Substitutions in a minibinder against a low molecular weight protein-tyrosine phosphatase

The target, a low molecular weight protein-tyrosine phosphatase from Actinomycetes, had this sequence: MTADRTTPLFDRDTALRHAATALARRFHTCVSAETVHAALHNTYAQLESATKIHTHLPLLTIRRTTEHLSTICETKATPMTTKPEVLFVCVHNAGRSQMAAALLDHLADGRVTVRSAGSAPASAVNPAVVEALAEIGLDVSKEFPKKLSDEAVRASDVVITMGCGDACPVYPGKRYLNWELDDPAGQGIDAVRVIRDDIHARVRQLLAELDTSNT

The starting design was a 69-residue minibinder: SQEAIAARAIEIYVDPGGDLPKLADALSRFFREIDRRRGRSGGAARFLRAARRARTPERIMPLFWHYTN

The two are predicted to dock like this:
Amino acid sequence: MTADRTTPLFDRDTALRHAATALARRFHTCVSAETVHAALHNTYAQLESATKIHTHLPLLTIRRTTEHLSTICETKATPMTTKPEVLFVCVHNAGRSQMAAALLDHLADGRVTVRSAGSAPASAVNPAVVEALAEIGLDVSKEFPKKLSDEAVRASDVVITMGCGDACPVYPGKRYLNWELDDPAGQGIDAVRVIRDDIHARVRQLLAELDTSNT
Amino acid sequence: SQEAIAARAIEIYVDPGGDLPKLADALSRFFREIDRRRGRSGGAARFLRAARRARTPERIMPLFWHYTN
Repeated sequence: MTADRTTPLFDRDTALRHAATALARRFHTCVSAETVHAALHNTYAQLESATKIHTHLPLLTIRRTTEHLSTICETKATPMTTKPEVLFVCVHNAGRSQMAAALLDHLADGRVTVRSAGSAPASAVNPAVVEALAEIGLDVSKEFPKKLSDEAVRASDVVITMGCGDACPVYPGKRYLNWELDDPAGQGIDAVRVIRDDIHARVRQLLAELDTSNT
Repeated sequence: SQEAIAARAIEIYVDPGGDLPKLADALSRFFREIDRRRGRSGGAARFLRAARRARTPERIMPLFWHYTN
């Protein structure tokens, strides 16, 4: 029996919107809301093009996406026998990911390979971010925003998104973290310092976890 | 409202460990809450009997919606 296509449960946009909210809440420590949204819509497009069975297409999409994200986010961390590689991702690679990369690189003192990238890189690192890091002895004045690539994600052991703007590809066998952080763009130095200090605490916790995995 | 019911049903649908009996049981519990608020009874049992014949989660959801409305 064909279902009423105008009801909230079977309407594509309504069903996927509710699913995006629910999945983003469930997986918020692993993937950004933008990643969830992209995963839902990509799965819908794949199913729509690959099958002639369109009955319940939104519900099937939601089920497949839930299974995919559960596999990615609930898989146990793989033991590391080599130097870990960490990738920080934000939209512009001019603020949050630059701060995170500088802090982790400094604290790890050669024990971790650190990279950063942006889905839509800015032309330069945010000057307030350069200043805030300089206040604590870190020089990123020679850093430049870099485009996120599939190859960078594939090469990483840990992928950390900074909670805004763009989806990151998800692959099995990697640890994904999503840090919901304020955007320093357009903010004064006092706000940028708060964001820096939040990142600093999160990086210390991450490094402690990485250190126990290496021992 | 119908949208609120759909939102909660989708929340249940994405819940971890959602094998078919667990999904059907969770939706039946939600149905009893709906019936209680509407001053009705028996709908959850009728839903559950139909749901036991479903072979996939996406077939259970239309049954839930049918018996709720």

The site comprised two helical stretches of the target and nearby loops. It mixed hydrophobic side chains, including L9, F10, L23, L59 and I62, with H18 and the arginines R17, R25, R26 and R63. The binder approached it through helices 1 and 4. Every structure here was predicted, and every binding outcome was computed from those models rather than measured. Each mutant was made from, and compared with, the best design up to that point, called the working design.

The first mutant combined E11->L and E58->R, and was predicted to impair binding severely. Binder E11, in helix 1, had formed a salt bridge with target R25, while binder E58, in helix 4, had rested against target L59. The mutant could not be placed reliably. Removing two negative charges and adding a positive one probably suited this arginine-rich surface poorly.

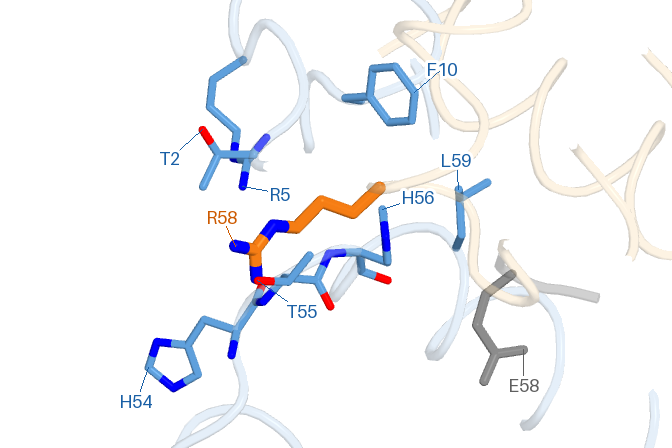
E58->R is laid onto the earlier pose near target H56 and L59, with the old side chain gray, the new one orange and target residues blue. In every panel, a dashed line is a polar contact in that particular model; the text counts only contacts that most of the models share.

Q2->R with A6->L was disfavored by the calculation. In helix 1, binder Q2 had only grazed target P8, and binder A6 had sat against target P8 and L9. The new arginine lay against target L9 and F10, and the leucine against target F10 and H18. The binder shifted, making some new contacts but drawing its I10 and M61 away from target L9. That exchange may have cost more than it gained.

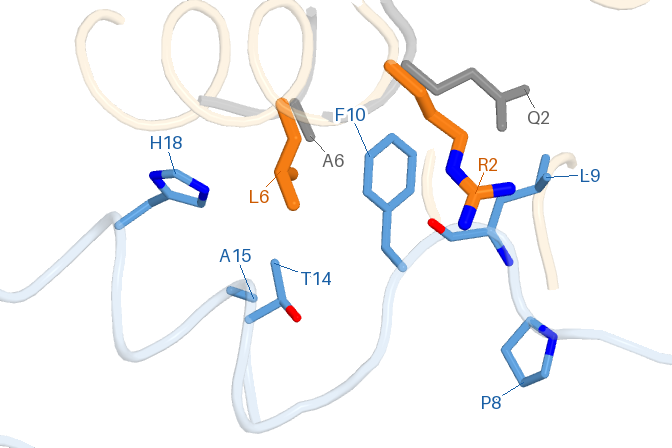
A6->L and Q2->R are shown with target P8, L9, F10 and H18.

E11->I, made alone, was expected to reduce affinity sharply. Isoleucine could not replace the salt bridge to target R25, and no dependable binding arrangement emerged. Because nothing else had changed, this mutant suggested that binder position 11 needed a polar group to meet that arginine.

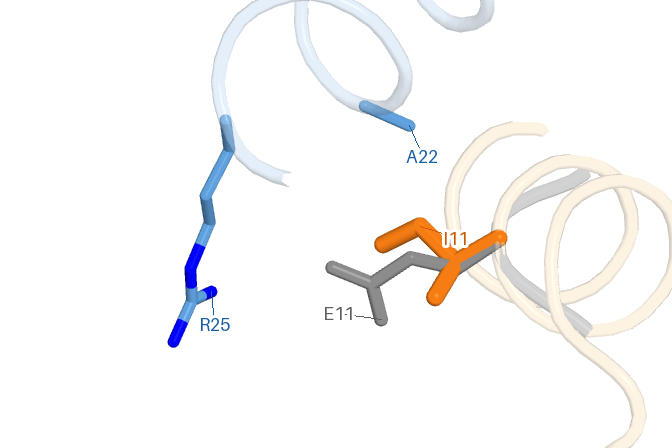
E11->I is shown beside target A22 and R25.

With E11->Q and Y13->R, the modelled interface deteriorated greatly. Binder Y13, also in helix 1, had nestled against target L59, I62 and R63 and hydrogen-bonded to the backbone of that leucine. The mutant's position was too uncertain to assign contacts. Glutamine removed the charge facing target R25, and arginine put a positive charge near target R63, so either could have been responsible.

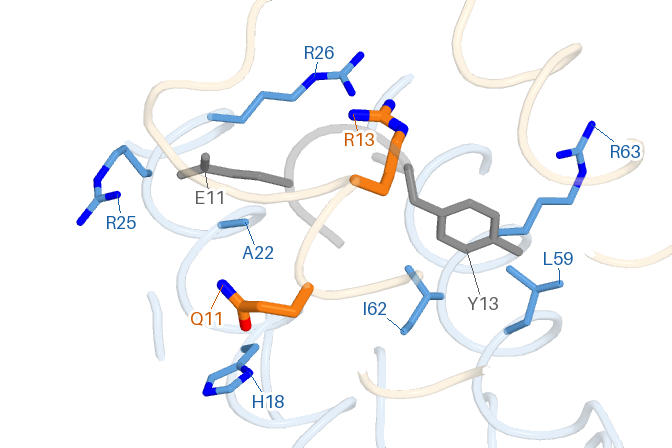
Y13->R and E11->Q are shown with target R25, L59, I62 and R63.

The single substitution A7->L was strongly disfavored by the calculation. Binder A7 had set its methyl group against target H18, and with leucine there the model found no convincing placement. Helix 1 probably passed too close to the histidine to accommodate a bulky hydrophobic side chain.

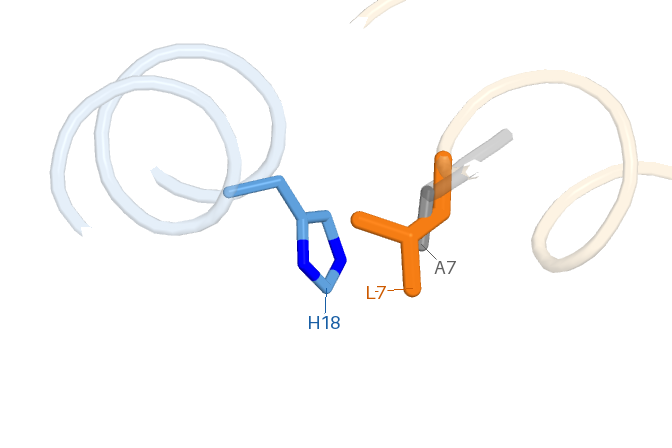
A7->L is shown next to target H18.

P16->D was predicted to impair binding. Binder P16, at the end of helix 1, had leaned on target R26, whereas the aspartate found no lasting partner. The binder shifted, and its I10 and M61 left target L9. Simply placing an acid near an arginine had not produced a salt bridge.

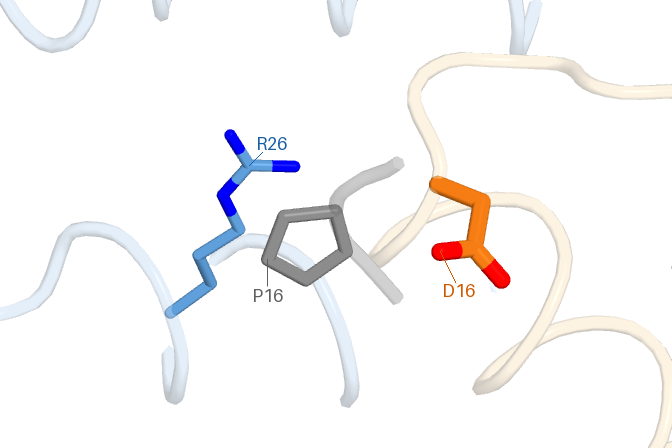
P16->D is shown with target R26.

Pairing A7->L with M61->E was expected to cause a large loss of affinity. Binder M61, in helix 4, had touched target L9 and L59, a greasy setting unlikely to welcome a carboxylate. No trustworthy pose resulted, but A7->L had done that alone, so the glutamate's own effect remained unknown.

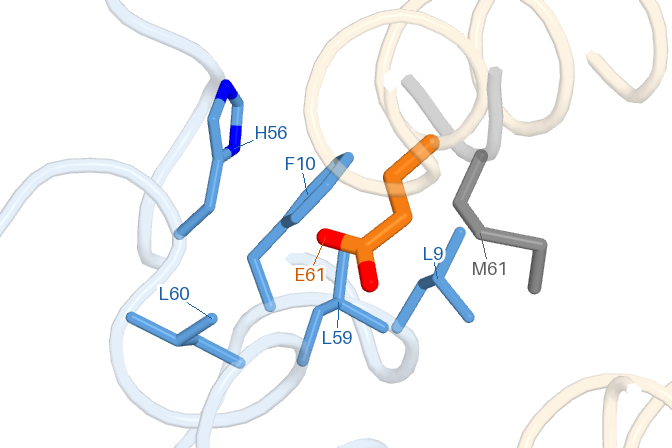
M61->E is laid onto the earlier pose near target L9, F10 and L59.

Y13->F, P16->Y and M61->I together left predicted binding about the same. Phenylalanine kept the packing against target L59, I62 and R63 without the backbone hydrogen bond. The new tyrosine made no consistent contact, and isoleucine met target H56, L59 and L60 as the binder shifted. The ring at binder position 13 may have mattered more than its hydroxyl, although the other changes could have masked a loss. The starting sequence remained the working design.

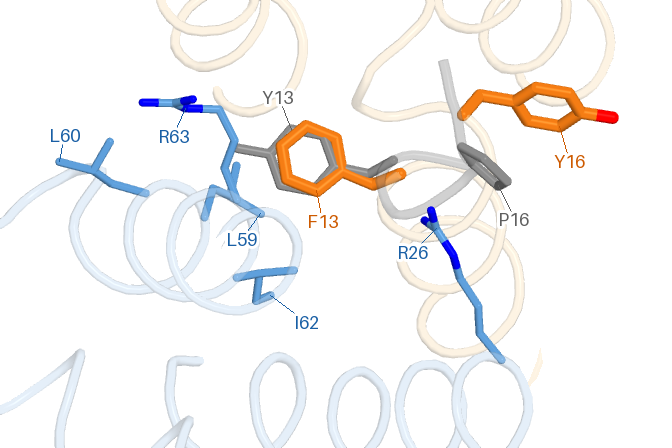
Y13->F and P16->Y are shown with target R26, L59, I62 and R63.

For V14->M, D15->S and D19->L, the calculation predicted severely impaired binding. Binder V14 had contacted target L23 and made a backbone hydrogen bond to target R26. Binder D15 had only brushed that arginine, and binder D19, in a loop, had no stable contact. The mutant had no reliable pose. Crowding by the longer methionine and the loss of two acids were both plausible causes.

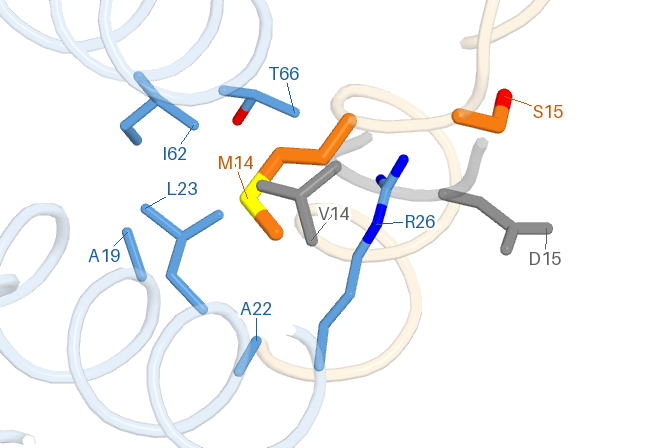
V14->M and D15->S are shown with target A22, L23 and R26.

The modelled interface deteriorated with Q2->Y, E3->L and A6->G. Binder E3 had tied the start of helix 1 to the target through a salt bridge with R17 and a hydrogen bond to H18. The mutant adopted a different pose, with its new tyrosine against target I72 and T75, while the leucine and glycine scarcely reached target H68 and A38, respectively. Losing the polar anchor, or loosening the helix with glycine, may have let it move.

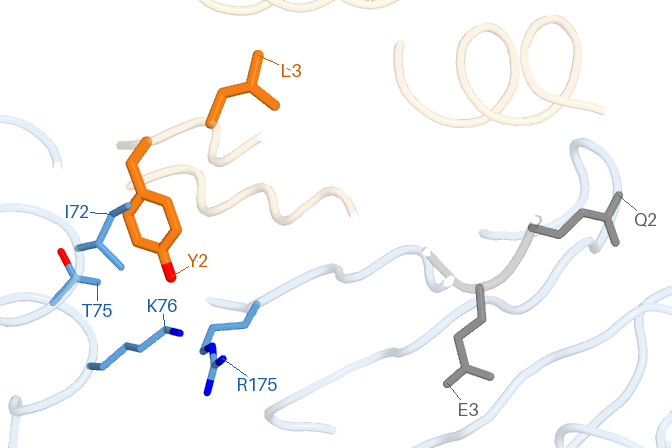
E3->L and Q2->Y are shown near target I72 and T75, with the old binder laid onto the new pose.

P62->E was predicted to improve binding, and this mutant became the working design. Both proline and glutamate lay against target F10, and binder W65 lost its contact with that ring, so the contacts did not explain the gain. Glutamate may have suited helix 4 better than proline, or complemented the site's positive charge.

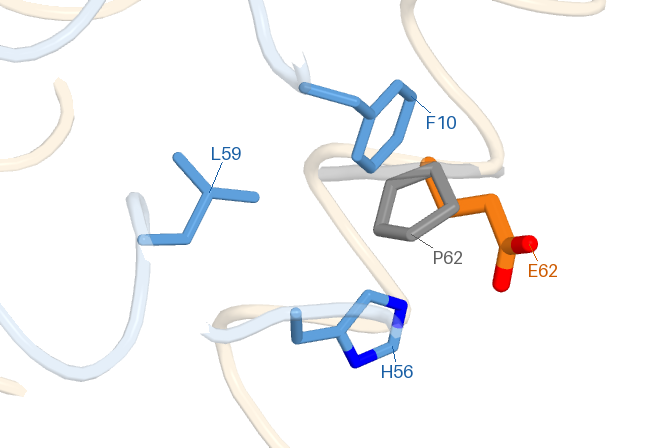
P62->E is shown with target F10, H56 and L59.

A9->V with D15->Y was heavily disfavored by the calculation. Binder A9 and D15 had made only glancing contact with target L9 and R26, respectively, yet the mutant could not be positioned with confidence. Added bulk, the lost charge or valine's weaker preference for helices might each have contributed.

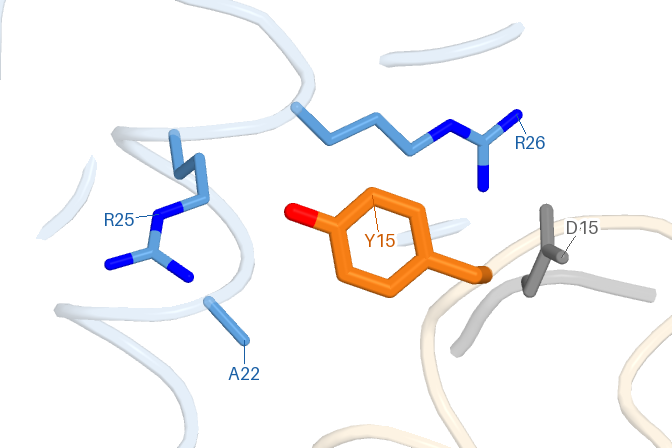
D15->Y is shown with target A22, R25 and R26.

The combination of A6->L, P16->A and G17->D was expected to enhance affinity, and all three were carried forward. Binder position 6 traded target P8 and L9 for F10. Binder P16 had no persistent contact by this stage, and neither did the alanine. In the following loop, binder D17 formed a salt bridge with target R26 where glycine had offered none. That bridge was an appealing explanation, since A6->L had earlier been part of a disfavored mutant, but no substitution was isolated.

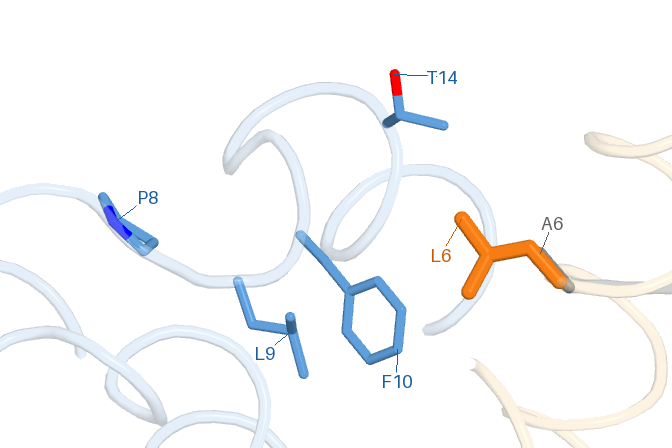
A6->L is shown with target P8, L9, F10 and T14.

E3->D with Y67->H made no appreciable difference to predicted binding and was not kept. The shorter acid preserved the salt bridge to target R17 and the hydrogen bond to target H18, but gave up packing against target T14 and H18. Binder L6 now reached that histidine, perhaps compensating. Neither side chain at binder position 67 steadily engaged the target.

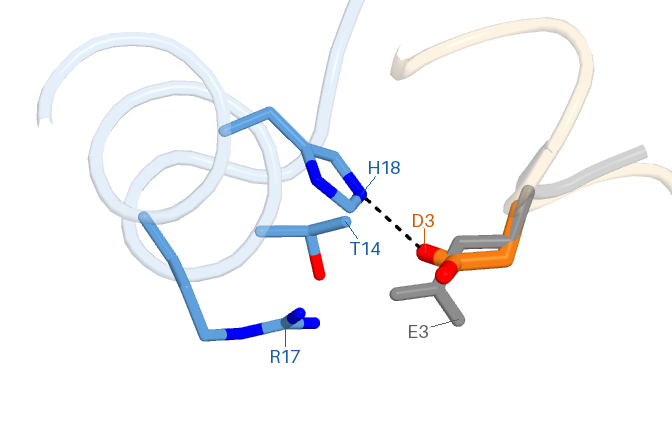
E3->D is shown with target T14, R17 and H18.

A7->N and E58->Y were together expected to reduce affinity. Asparagine stayed against target H18 and added a hydrogen bond to it. Binder E58 had by now acquired a salt bridge with target R63, alongside contacts with target H56, L59 and L60. Tyrosine touched all of these but could not supply the charge. Binder D17 picked up target R63, while binder P57 lost it and binder E62 lost a hydrogen bond to target H56. The new interactions apparently did not repay the disruption along helix 4.

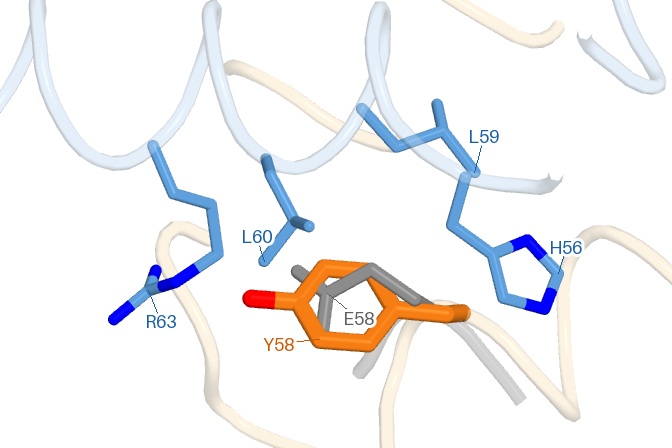
E58->Y is shown with target H56, L59, L60 and R63.

With E3->D and P21->D, the modelled interface improved, and both entered the working design. Binder D3 again held target R17 and H18, and binder L6 again gained the histidine. Binder position 21, in helix 2, had no sustained target contact before or after. Since the same contact changes had accompanied an unchanged outcome with Y67->H, the contrast hinted at an indirect benefit from P21->D, perhaps through charge or helix structure, though it was never tested alone.

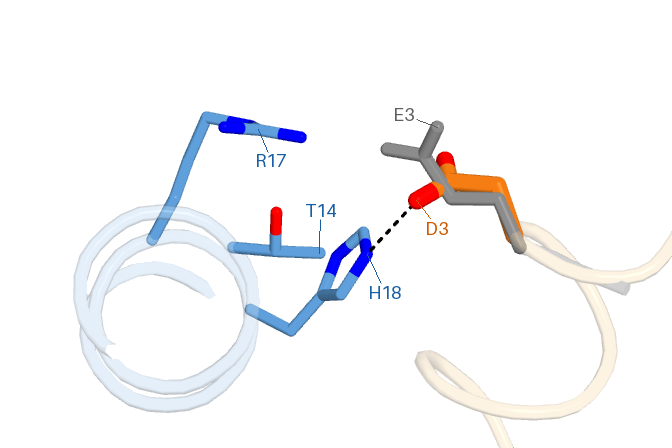
E3->D is shown beside target T14, R17 and H18.

The mutant carrying L6->E, E11->N and D17->A was predicted to impair binding. Glutamate kept leucine's contacts with target F10 and H18 but brought a charge beside the phenyl ring. Asparagine replaced the salt bridge to target R25 with a hydrogen bond, and alanine abolished the bridge to target R26. Weaker pairing with these neighboring arginines was a likely cause, though the three effects could not be separated.

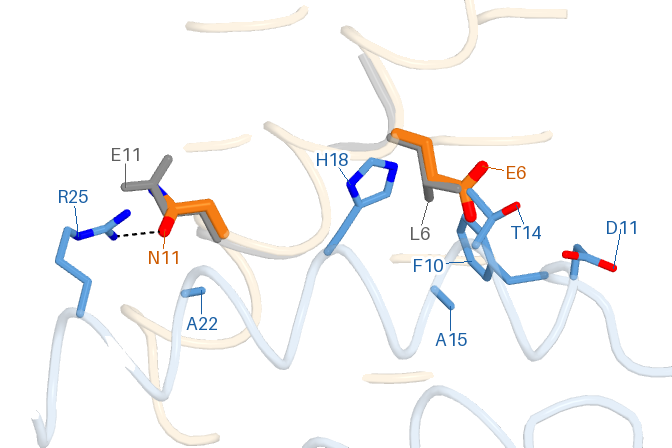
L6->E and E11->N are shown with target F10, H18 and R25.

The best design overall carried E3->D, A6->L, P16->A, G17->D, P21->D and P62->E. It was predicted to bind far better than the starting design, and its interface was modelled with confidence.

Its sequence was: SQDAILARAIEIYVDADGDLDKLADALSRFFREIDRRRGRSGGAARFLRAARRARTPERIMELFWHYTN

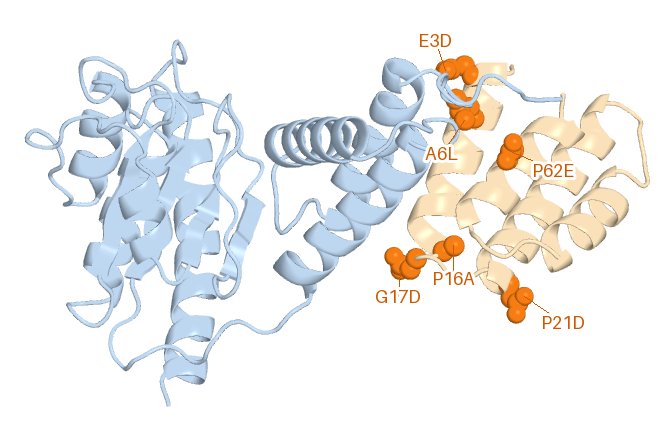
The whole final complex is shown with the target pale blue, the binder pale orange and the side chains that differ from the start as orange spheres.

Overall, the predictions favored a binder that met this target's arginines with well-placed acids. Aspartate or glutamate at binder position 3 paired with target R17, and binder E11, D17 and E58 paired with target R25, R26 and R63, respectively. Single substitutions gave the clearest support for glutamate at binder positions 11 and 62, the latter ending up hydrogen-bonded to target H56.

Between those charges, the favored models relied on closely fitted hydrophobic side chains. Helix 1 offered a small A7 to target H18, aliphatic L6, I10 and V14 to the surface from target F10 to L23, and an aromatic ring at position 13 to target L59, I62 and R63. Helix 4 added M61 against target L59 and W65 against target F10. The calculations argued against a hydrophobic residue at binder position 11, leucine at position 7 and aspartate at position 16, and, less directly, against removing acids or adding arginines near this positively charged site.